User: The target is phosphinothricin acetyltransferase from Mahella: MGIVVRNAVVGDLEDINRIYRYAVLHTTSSFDIEPPSMDDRYRWFLSHNNRYPVLVATYNKDVIGWGSLSQFAARPGYRFTVEDSIYIDPEYQRIGAGTLILQHLVGSAKRFKYHNIIAVIAGDNEASIKLHRKMGFQTAGCIREAGYKFDRWLDVIYMQYIIGGDDGDR

The starting design is an 80-residue minibinder: RSLFKFLKEKFDIFMKAFGIDESEQEEFKEQFESQIRDLLEEAEKGKDPEDSKEAYKQMMEIFEKYMEAFKEMAKRRRKR

Predicted structure:
Amino acid sequence: MGIVVRNAVVGDLEDINRIYRYAVLHTTSSFDIEPPSMDDRYRWFLSHNNRYPVLVATYNKDVIGWGSLSQFAARPGYRFTVEDSIYIDPEYQRIGAGTLILQHLVGSAKRFKYHNIIAVIAGDNEASIKLHRKMGFQTAGCIREAGYKFDRWLDVIYMQYIIGGDDGDR
Amino acid sequence: RSLFKFLKEKFDIFMKAFGIDESEQEEFKEQFESQIRDLLEEAEKGKDPEDSKEAYKQMMEIFEKYMEAFKEMAKRRRKR
């Protein structure tokens, strides 16, 4: 019980951006090529609210990861579908922070009565795929070679969690 | 007199006090007002008297989030 997940506050944004910057520069977990500025980060944070939360995970008071829910697509028919994003400080990857963040994001989505949570994951990101599968997400599709980063083409995997479990609906 | 009208007036004053650039002010104002309108619409759908109290608290939380962000942005821009 050393990891605490809570809503992000403005003071967390430097750590959020530090973690995201690493993902942009060194991994395929983000398809951004240029890391956002702190001004970009403040504007991004201000666009979120209770229905589209930003969460941080802390360990010994340090921010070690973050996650968010965002709009999946602009058209009104998608209003009950959200996308999750999760980023973990590479030094803290094996202590369960991602699971805790995703658990809290799923809880938030249920509280706000969303129907579907989508994860959009680079095909070589086995850790994120395993995390989402462990949490009950199922693969919804693969768009081959939709991403390009580090001088190579990347598949994009869509995974989903349907809230309320309409398993048997015929 | 509504809390929303009061906060809109204070929002403009504080943006200027924190030195938020004029090109950004309209964008932040529109965003803030939209979030408050969405909040109030949800509260009216609930029809529970406690929803009004919760909406009031959430309006203040949104306002304070912007003020804290503006303060931090101003501090960072002055250090450049």

Where does it sit?

Expert: Binder helices 2 and 3 face a site made of the target's helical stretch from Met38 to Ser47, the loop from His48 to Arg51, and nearby Val10 and Glu14. All structures and binding outcomes here are computed predictions, not measurements.

User: With that design as the current lead, what does mutating glutamate 72 to isoleucine do?

Expert: It is predicted to weaken binding. Glu72, on helix 3, lies against the target's Val10 and Tyr42, while isoleucine touches only Tyr42. The shorter, branched side chain may be unable to span both.

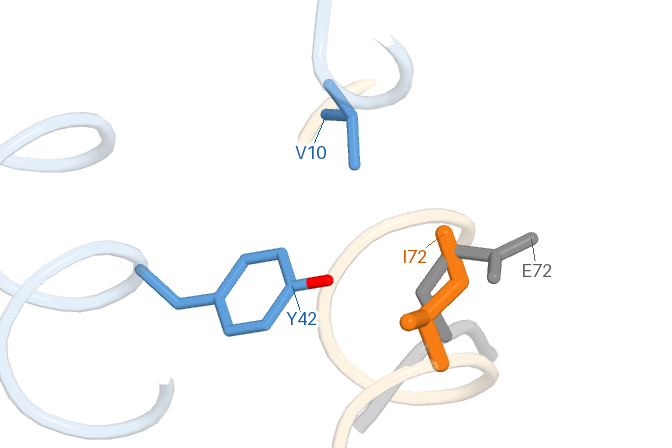
Glutamate 72 to isoleucine near the target's Val10 and Tyr42, with the old side chain gray, the new one orange and target residues blue. Dashes in these pictures mark polar contacts in a single prediction; the discussion ignores those that don't recur across predictions.

User: What about aspartate 38 to glutamate?

Expert: Predicted binding is about the same. Neither acid makes a steady target contact from this helix 2 position. Binder Glu42 loses its salt bridge to target Arg51, at no evident cost.

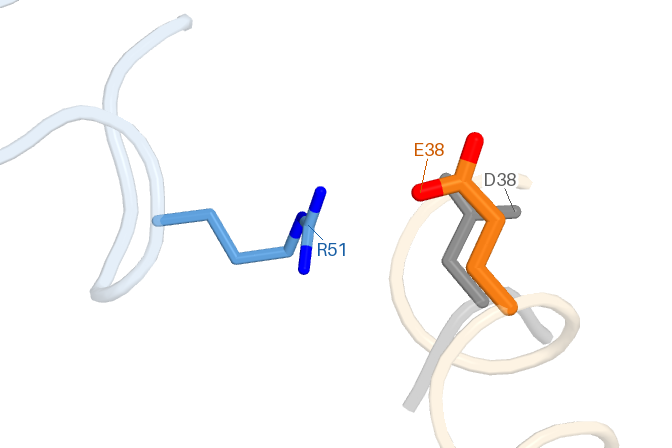
Aspartate 38 to glutamate, with the target's Arg51.

User: And alanine 69 to leucine?

Expert: This mutant underperforms badly in silico, and no reliable bound arrangement emerges. Ala69 on helix 3 nestles against the target's Val10 and Leu46. There is probably too little room for leucine, however well its hydrophobic chemistry matches theirs.

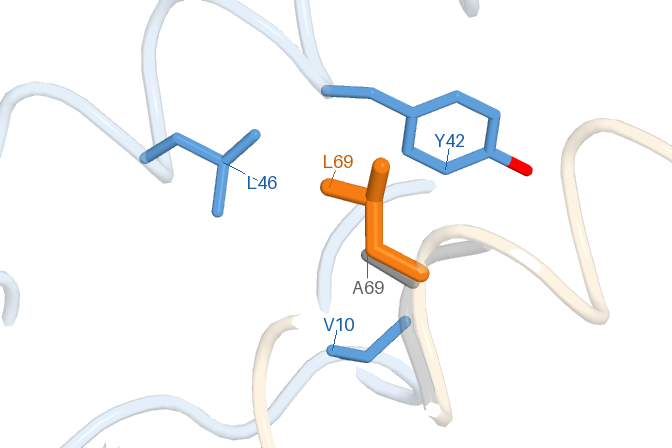
Alanine 69 to leucine, with the target's Val10, Tyr42 and Leu46.

User: How about glutamate 68 to aspartate together with arginine 80 to asparagine?

Expert: The pair performs much like the current lead in silico. The shorter acid at 68, on helix 3, still rests against target Val10. Residue 80, at the binder's tail, has no lasting contact before or after.

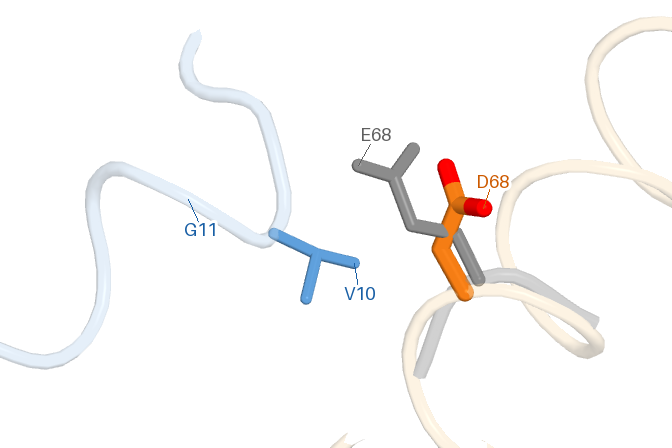
Glutamate 68 to aspartate, with the target's Val10 and Gly11.

User: What if the only mutation is arginine 80 to lysine?

Expert: Predicted binding hardly moves. The positive charge is kept, and neither side chain settles on the target.

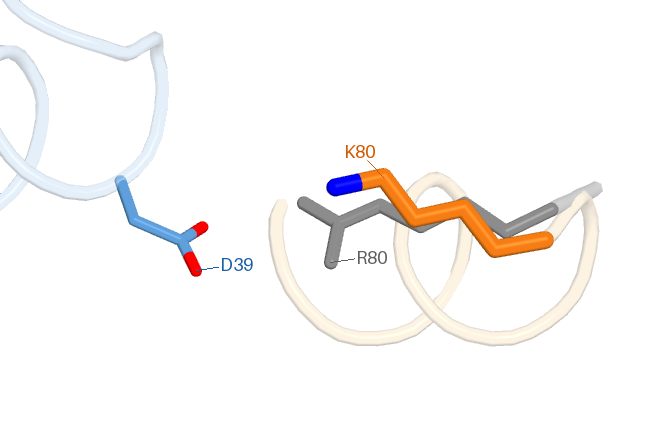
Arginine 80 to lysine, with the target's Asp39.

User: And arginine 80 to glutamine?

Expert: There is no clear change in silico. Gln80 also stays free of the target, so the charge here seems dispensable. Elsewhere, binder Gln31 gains a hydrogen bond to the backbone of target Leu46, without apparent benefit.

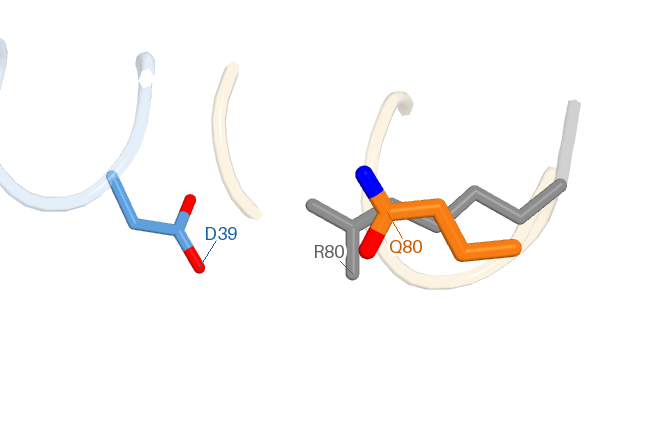
Arginine 80 to glutamine, with the target's Asp39.

User: What happens with glutamine 58 to glutamate?

Expert: The mutation is predicted to strengthen binding, and this mutant becomes the current lead. Gln58 on helix 3 only grazes target Asn50. Glutamate packs against Asn50, hydrogen-bonds to it and forms a salt bridge with target Arg51. The two side chains are nearly the same size, so the negative charge is the likely reason.

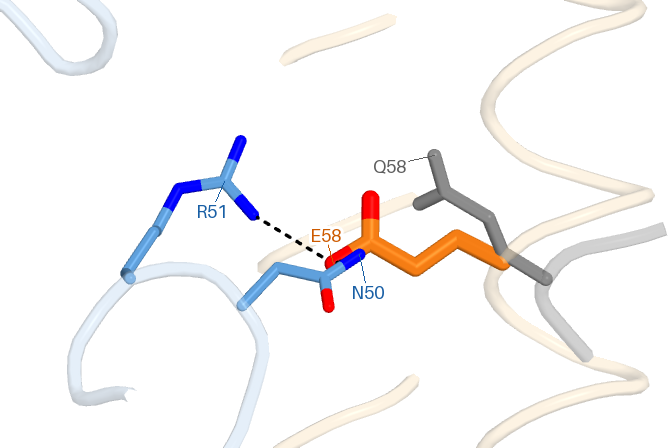
Glutamine 58 to glutamate, with the target's Asn50 and Arg51.

User: How does glutamate 58 to leucine fare with tyrosine 66 to arginine?

Expert: Together they are predicted to weaken binding severely, leaving no dependable model of the complex. Leucine cannot reproduce Glu58's polar bonds to the target's Asn50 and Arg51. Arginine puts a charge on helix 3 where Tyr66 lay against the target's hydrophobic Leu46. Either could be damaging, and their effects cannot be separated.

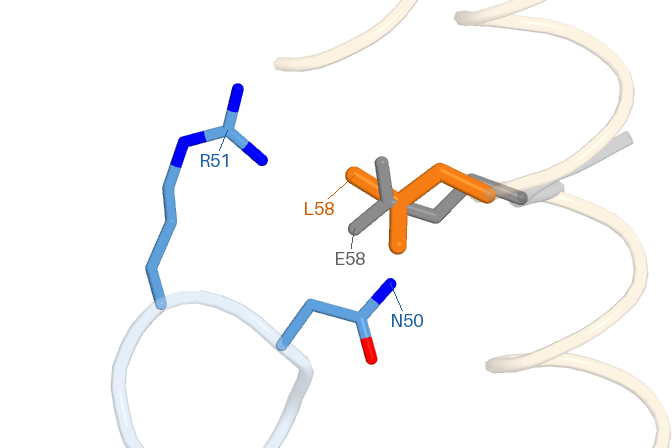
Glutamate 58 to leucine, laid onto the earlier design's pose, with the target's Asn50 and Arg51.

User: What about phenylalanine 28 to leucine plus tyrosine 66 to phenylalanine?

Expert: That combination underperforms in silico. Phe28 on helix 2 covers the target's Arg43 and Leu46, whereas leucine merely brushes Leu46. Phe66 keeps the packing tyrosine had on Leu46. The contacts point toward position 28, though this mutant does not isolate it.

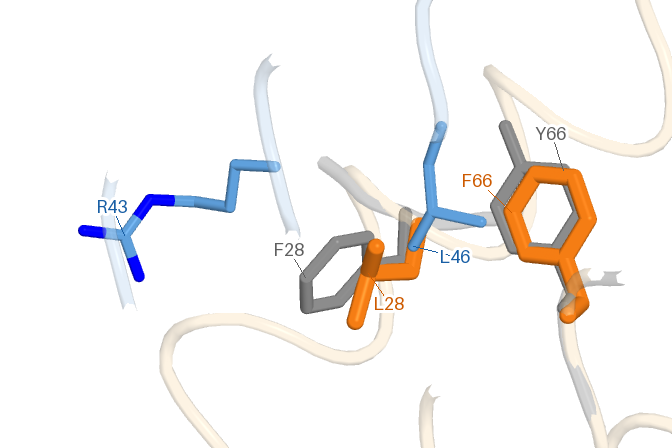
Phenylalanine 28 to leucine and tyrosine 66 to phenylalanine, with the target's Arg43 and Leu46.

User: And phenylalanine 28 to aspartate alone?

Expert: Binding is predicted to weaken. Asp28 forms a salt bridge with target Arg43 but gives up the ring's packing on Arg43 and Leu46. Binder Phe70, Met73 and Arg76 pick up contacts with the target's Leu46, Asp39 and Glu14, respectively. These gains apparently cannot replace a broad nonpolar face.

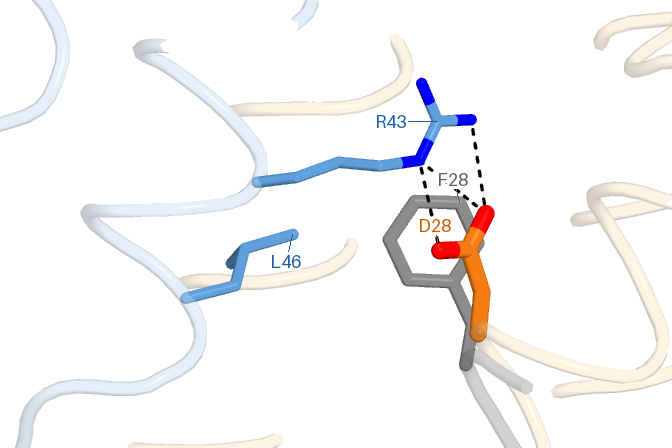
Phenylalanine 28 to aspartate, with the target's Arg43 and Leu46.

User: What does glutamine 35 to isoleucine do?

Expert: It underperforms the current lead in silico. From helix 2, Gln35 hydrogen-bonds to the target's Asn49 and to the backbone of Leu46. Isoleucine's side chain can form neither bond and only skims Leu46, which probably explains the loss.

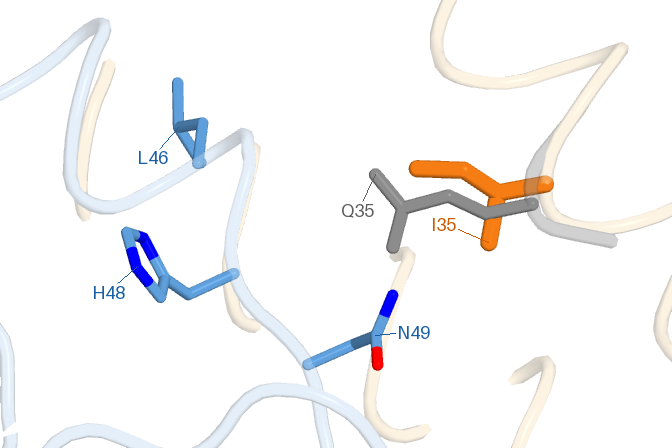
Glutamine 35 to isoleucine, with the target's Leu46, His48 and Asn49.

User: And glutamine 31 to methionine?

Expert: This mutant outperforms the current lead in silico and replaces it. Gln31 on helix 2 makes only glancing contact with the target's Leu46 and Ser47, while methionine packs against both. Its flexible, nonpolar chain plausibly fits around Leu46 better than an amide. Binder Lys65 also gains a hydrogen bond to the backbone of target Phe45.

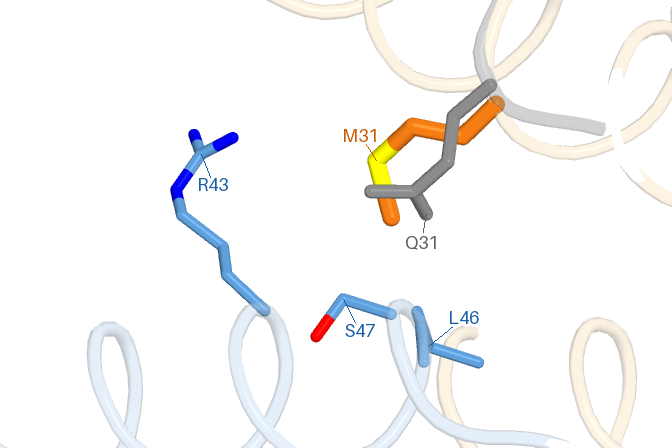
Glutamine 31 to methionine, with the target's Arg43, Leu46 and Ser47.

User: What comes of glutamate 27 to aspartate with tyrosine 66 to phenylalanine?

Expert: The pair is predicted to strengthen binding, so both mutations enter the current lead. On helix 2, Asp27 loses the salt bridge Glu27 made with target Arg43. Phe66 still packs on target Leu46 but lacks tyrosine's hydrogen bond to its backbone. Meanwhile, binder Gln35 gains a hydrogen bond to target Asn49 in this comparison, and binder Glu42 packs on target Arg51. The mutated residues' own contacts don't explain the improvement, and neither mutation can be credited alone.

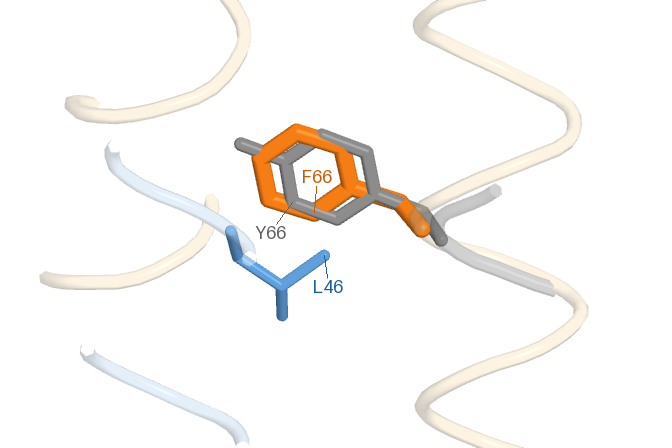
Tyrosine 66 to phenylalanine, with the target's Leu46.

User: How about phenylalanine 28 to histidine and glutamate 68 to leucine?

Expert: In silico, the mutant underperforms. His28 makes only slight contact with the target's Arg43 and Leu46, and binder Gln35 loses its bond to target Asn49. Leu68 rests on target Val10 as glutamate did. The smaller, more polar ring is the likelier cause, in keeping with the other replacements at 28, but mutation 68 may contribute.

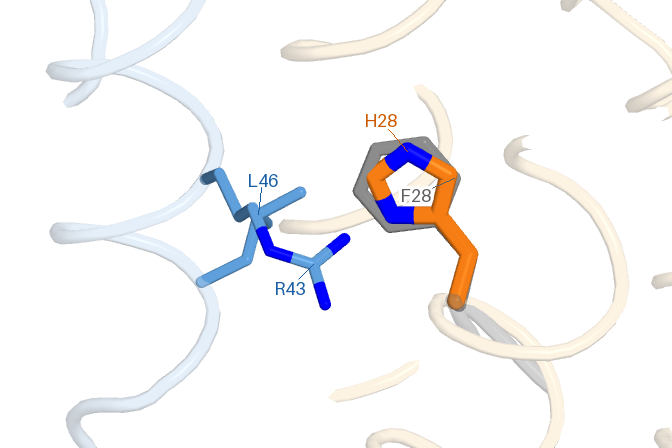
Phenylalanine 28 to histidine, with the target's Arg43 and Leu46.

User: What about aspartate 38 to methionine?

Expert: Predicted binding stays roughly level, so the current lead keeps Asp38. Methionine reaches target Arg51, where aspartate had no steady contact, but this extra packing seems to add little.

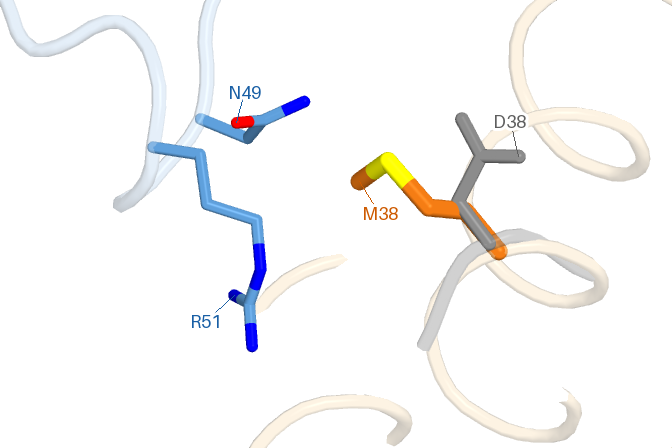
Aspartate 38 to methionine, with the target's Asn49 and Arg51.

User: And arginine 76 to tryptophan with arginine 77 to tyrosine?

Expert: These mutations are predicted to weaken binding sharply. Near the end of helix 3, Arg76 forms a salt bridge with target Glu14 and lies against the target's Met38 and Tyr42. Tryptophan keeps only the Met38 contact. Arg77 pairs with target Asp39, despite the like charge of target Arg43 nearby, while tyrosine hardly reaches Asp39. Losing both salt bridges probably matters, though each mutation's share is unknown.

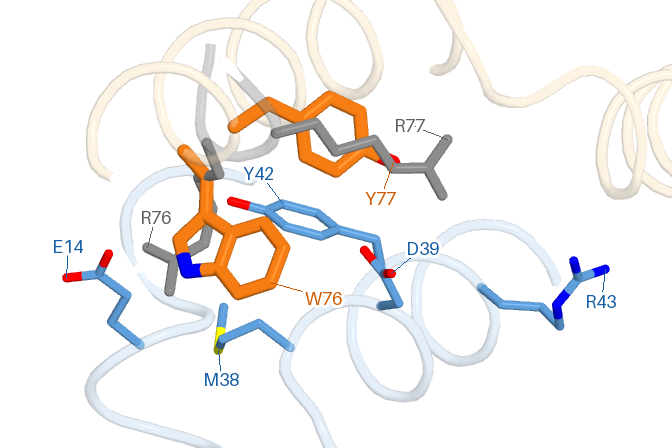
Arginine 76 to tryptophan and arginine 77 to tyrosine, with the target's Glu14, Met38, Asp39, Tyr42 and Arg43.

User: What happens with glutamine 35 to serine?

Expert: Weaker binding is predicted. Serine is polar, yet it holds neither of glutamine's hydrogen bonds, to target Asn49 and the Leu46 backbone. Taken with the isoleucine mutant, this suggests the position needs both reach and hydrogen-bonding ability.

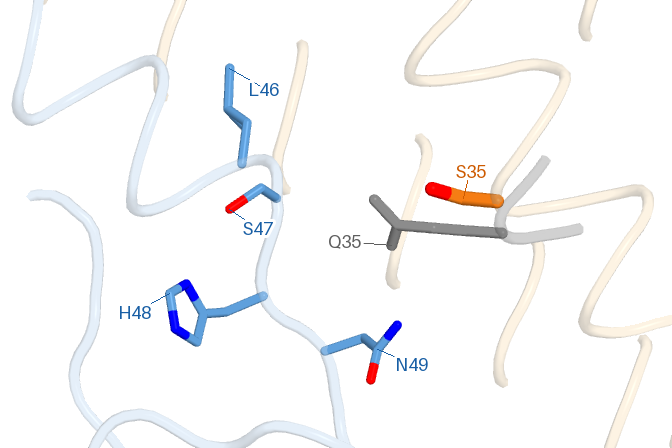
Glutamine 35 to serine, with the target's Leu46, Ser47, His48 and Asn49.

User: And aspartate 51 to threonine?

Expert: It roughly matches the current lead in silico and is not kept. This helix 3 position has no steady target contact with either side chain.

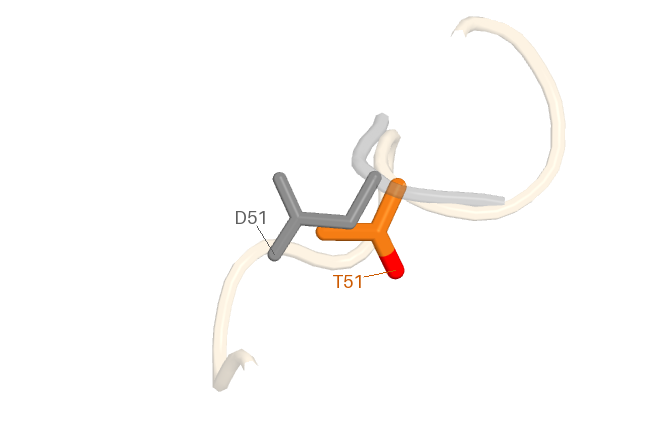
Aspartate 51 to threonine, with no target residue close enough to be drawn.

User: Which design is best overall?

Expert: The one carrying glutamate 27 to aspartate, glutamine 31 to methionine, glutamine 58 to glutamate and tyrosine 66 to phenylalanine. It far outperforms the starting design in silico, and its interface is predicted with confidence.

Its sequence is: RSLFKFLKEKFDIFMKAFGIDESEQEDFKEMFESQIRDLLEEAEKGKDPEDSKEAYKEMMEIFEKFMEAFKEMAKRRRKR

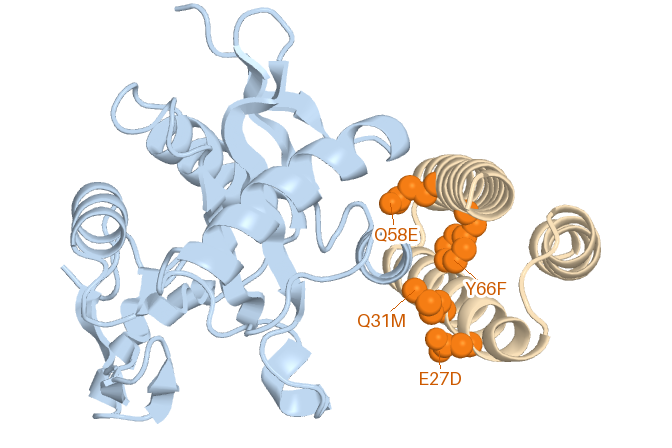
The whole final complex, with the target pale blue, the binder pale orange and side chains that differ from the start as orange spheres.

User: So what does this target want from a binder?

Expert: The predictions favor nonpolar packing around target Leu46, supplied by the binder's Phe28, Met31, Phe66 and a small Ala69. Beside that patch, they favor long polar side chains: binder Gln35 for the target's Asn49 and Leu46 backbone, and binder Glu58 for the target's Asn50 and Arg51. At the other end, they favor binder Glu72 across the target's Val10 and Tyr42, and the binder's Arg76 and Arg77, tested only together, opposite the target's Glu14 and Asp39.

The binder's Glu24, Glu42, Lys65 and Met73 also contact the target, but no mutant tests them directly. Binder positions 38, 51 and 80 appear tolerant of the replacements tried.

The predictions argue against bulk at binder position 69, smaller or more polar residues at 28, short or nonpolar ones at 35, and isoleucine at 72. They also disfavor combining leucine at 58 with arginine at 66, or exchanging both Arg76 and Arg77 for aromatic rings.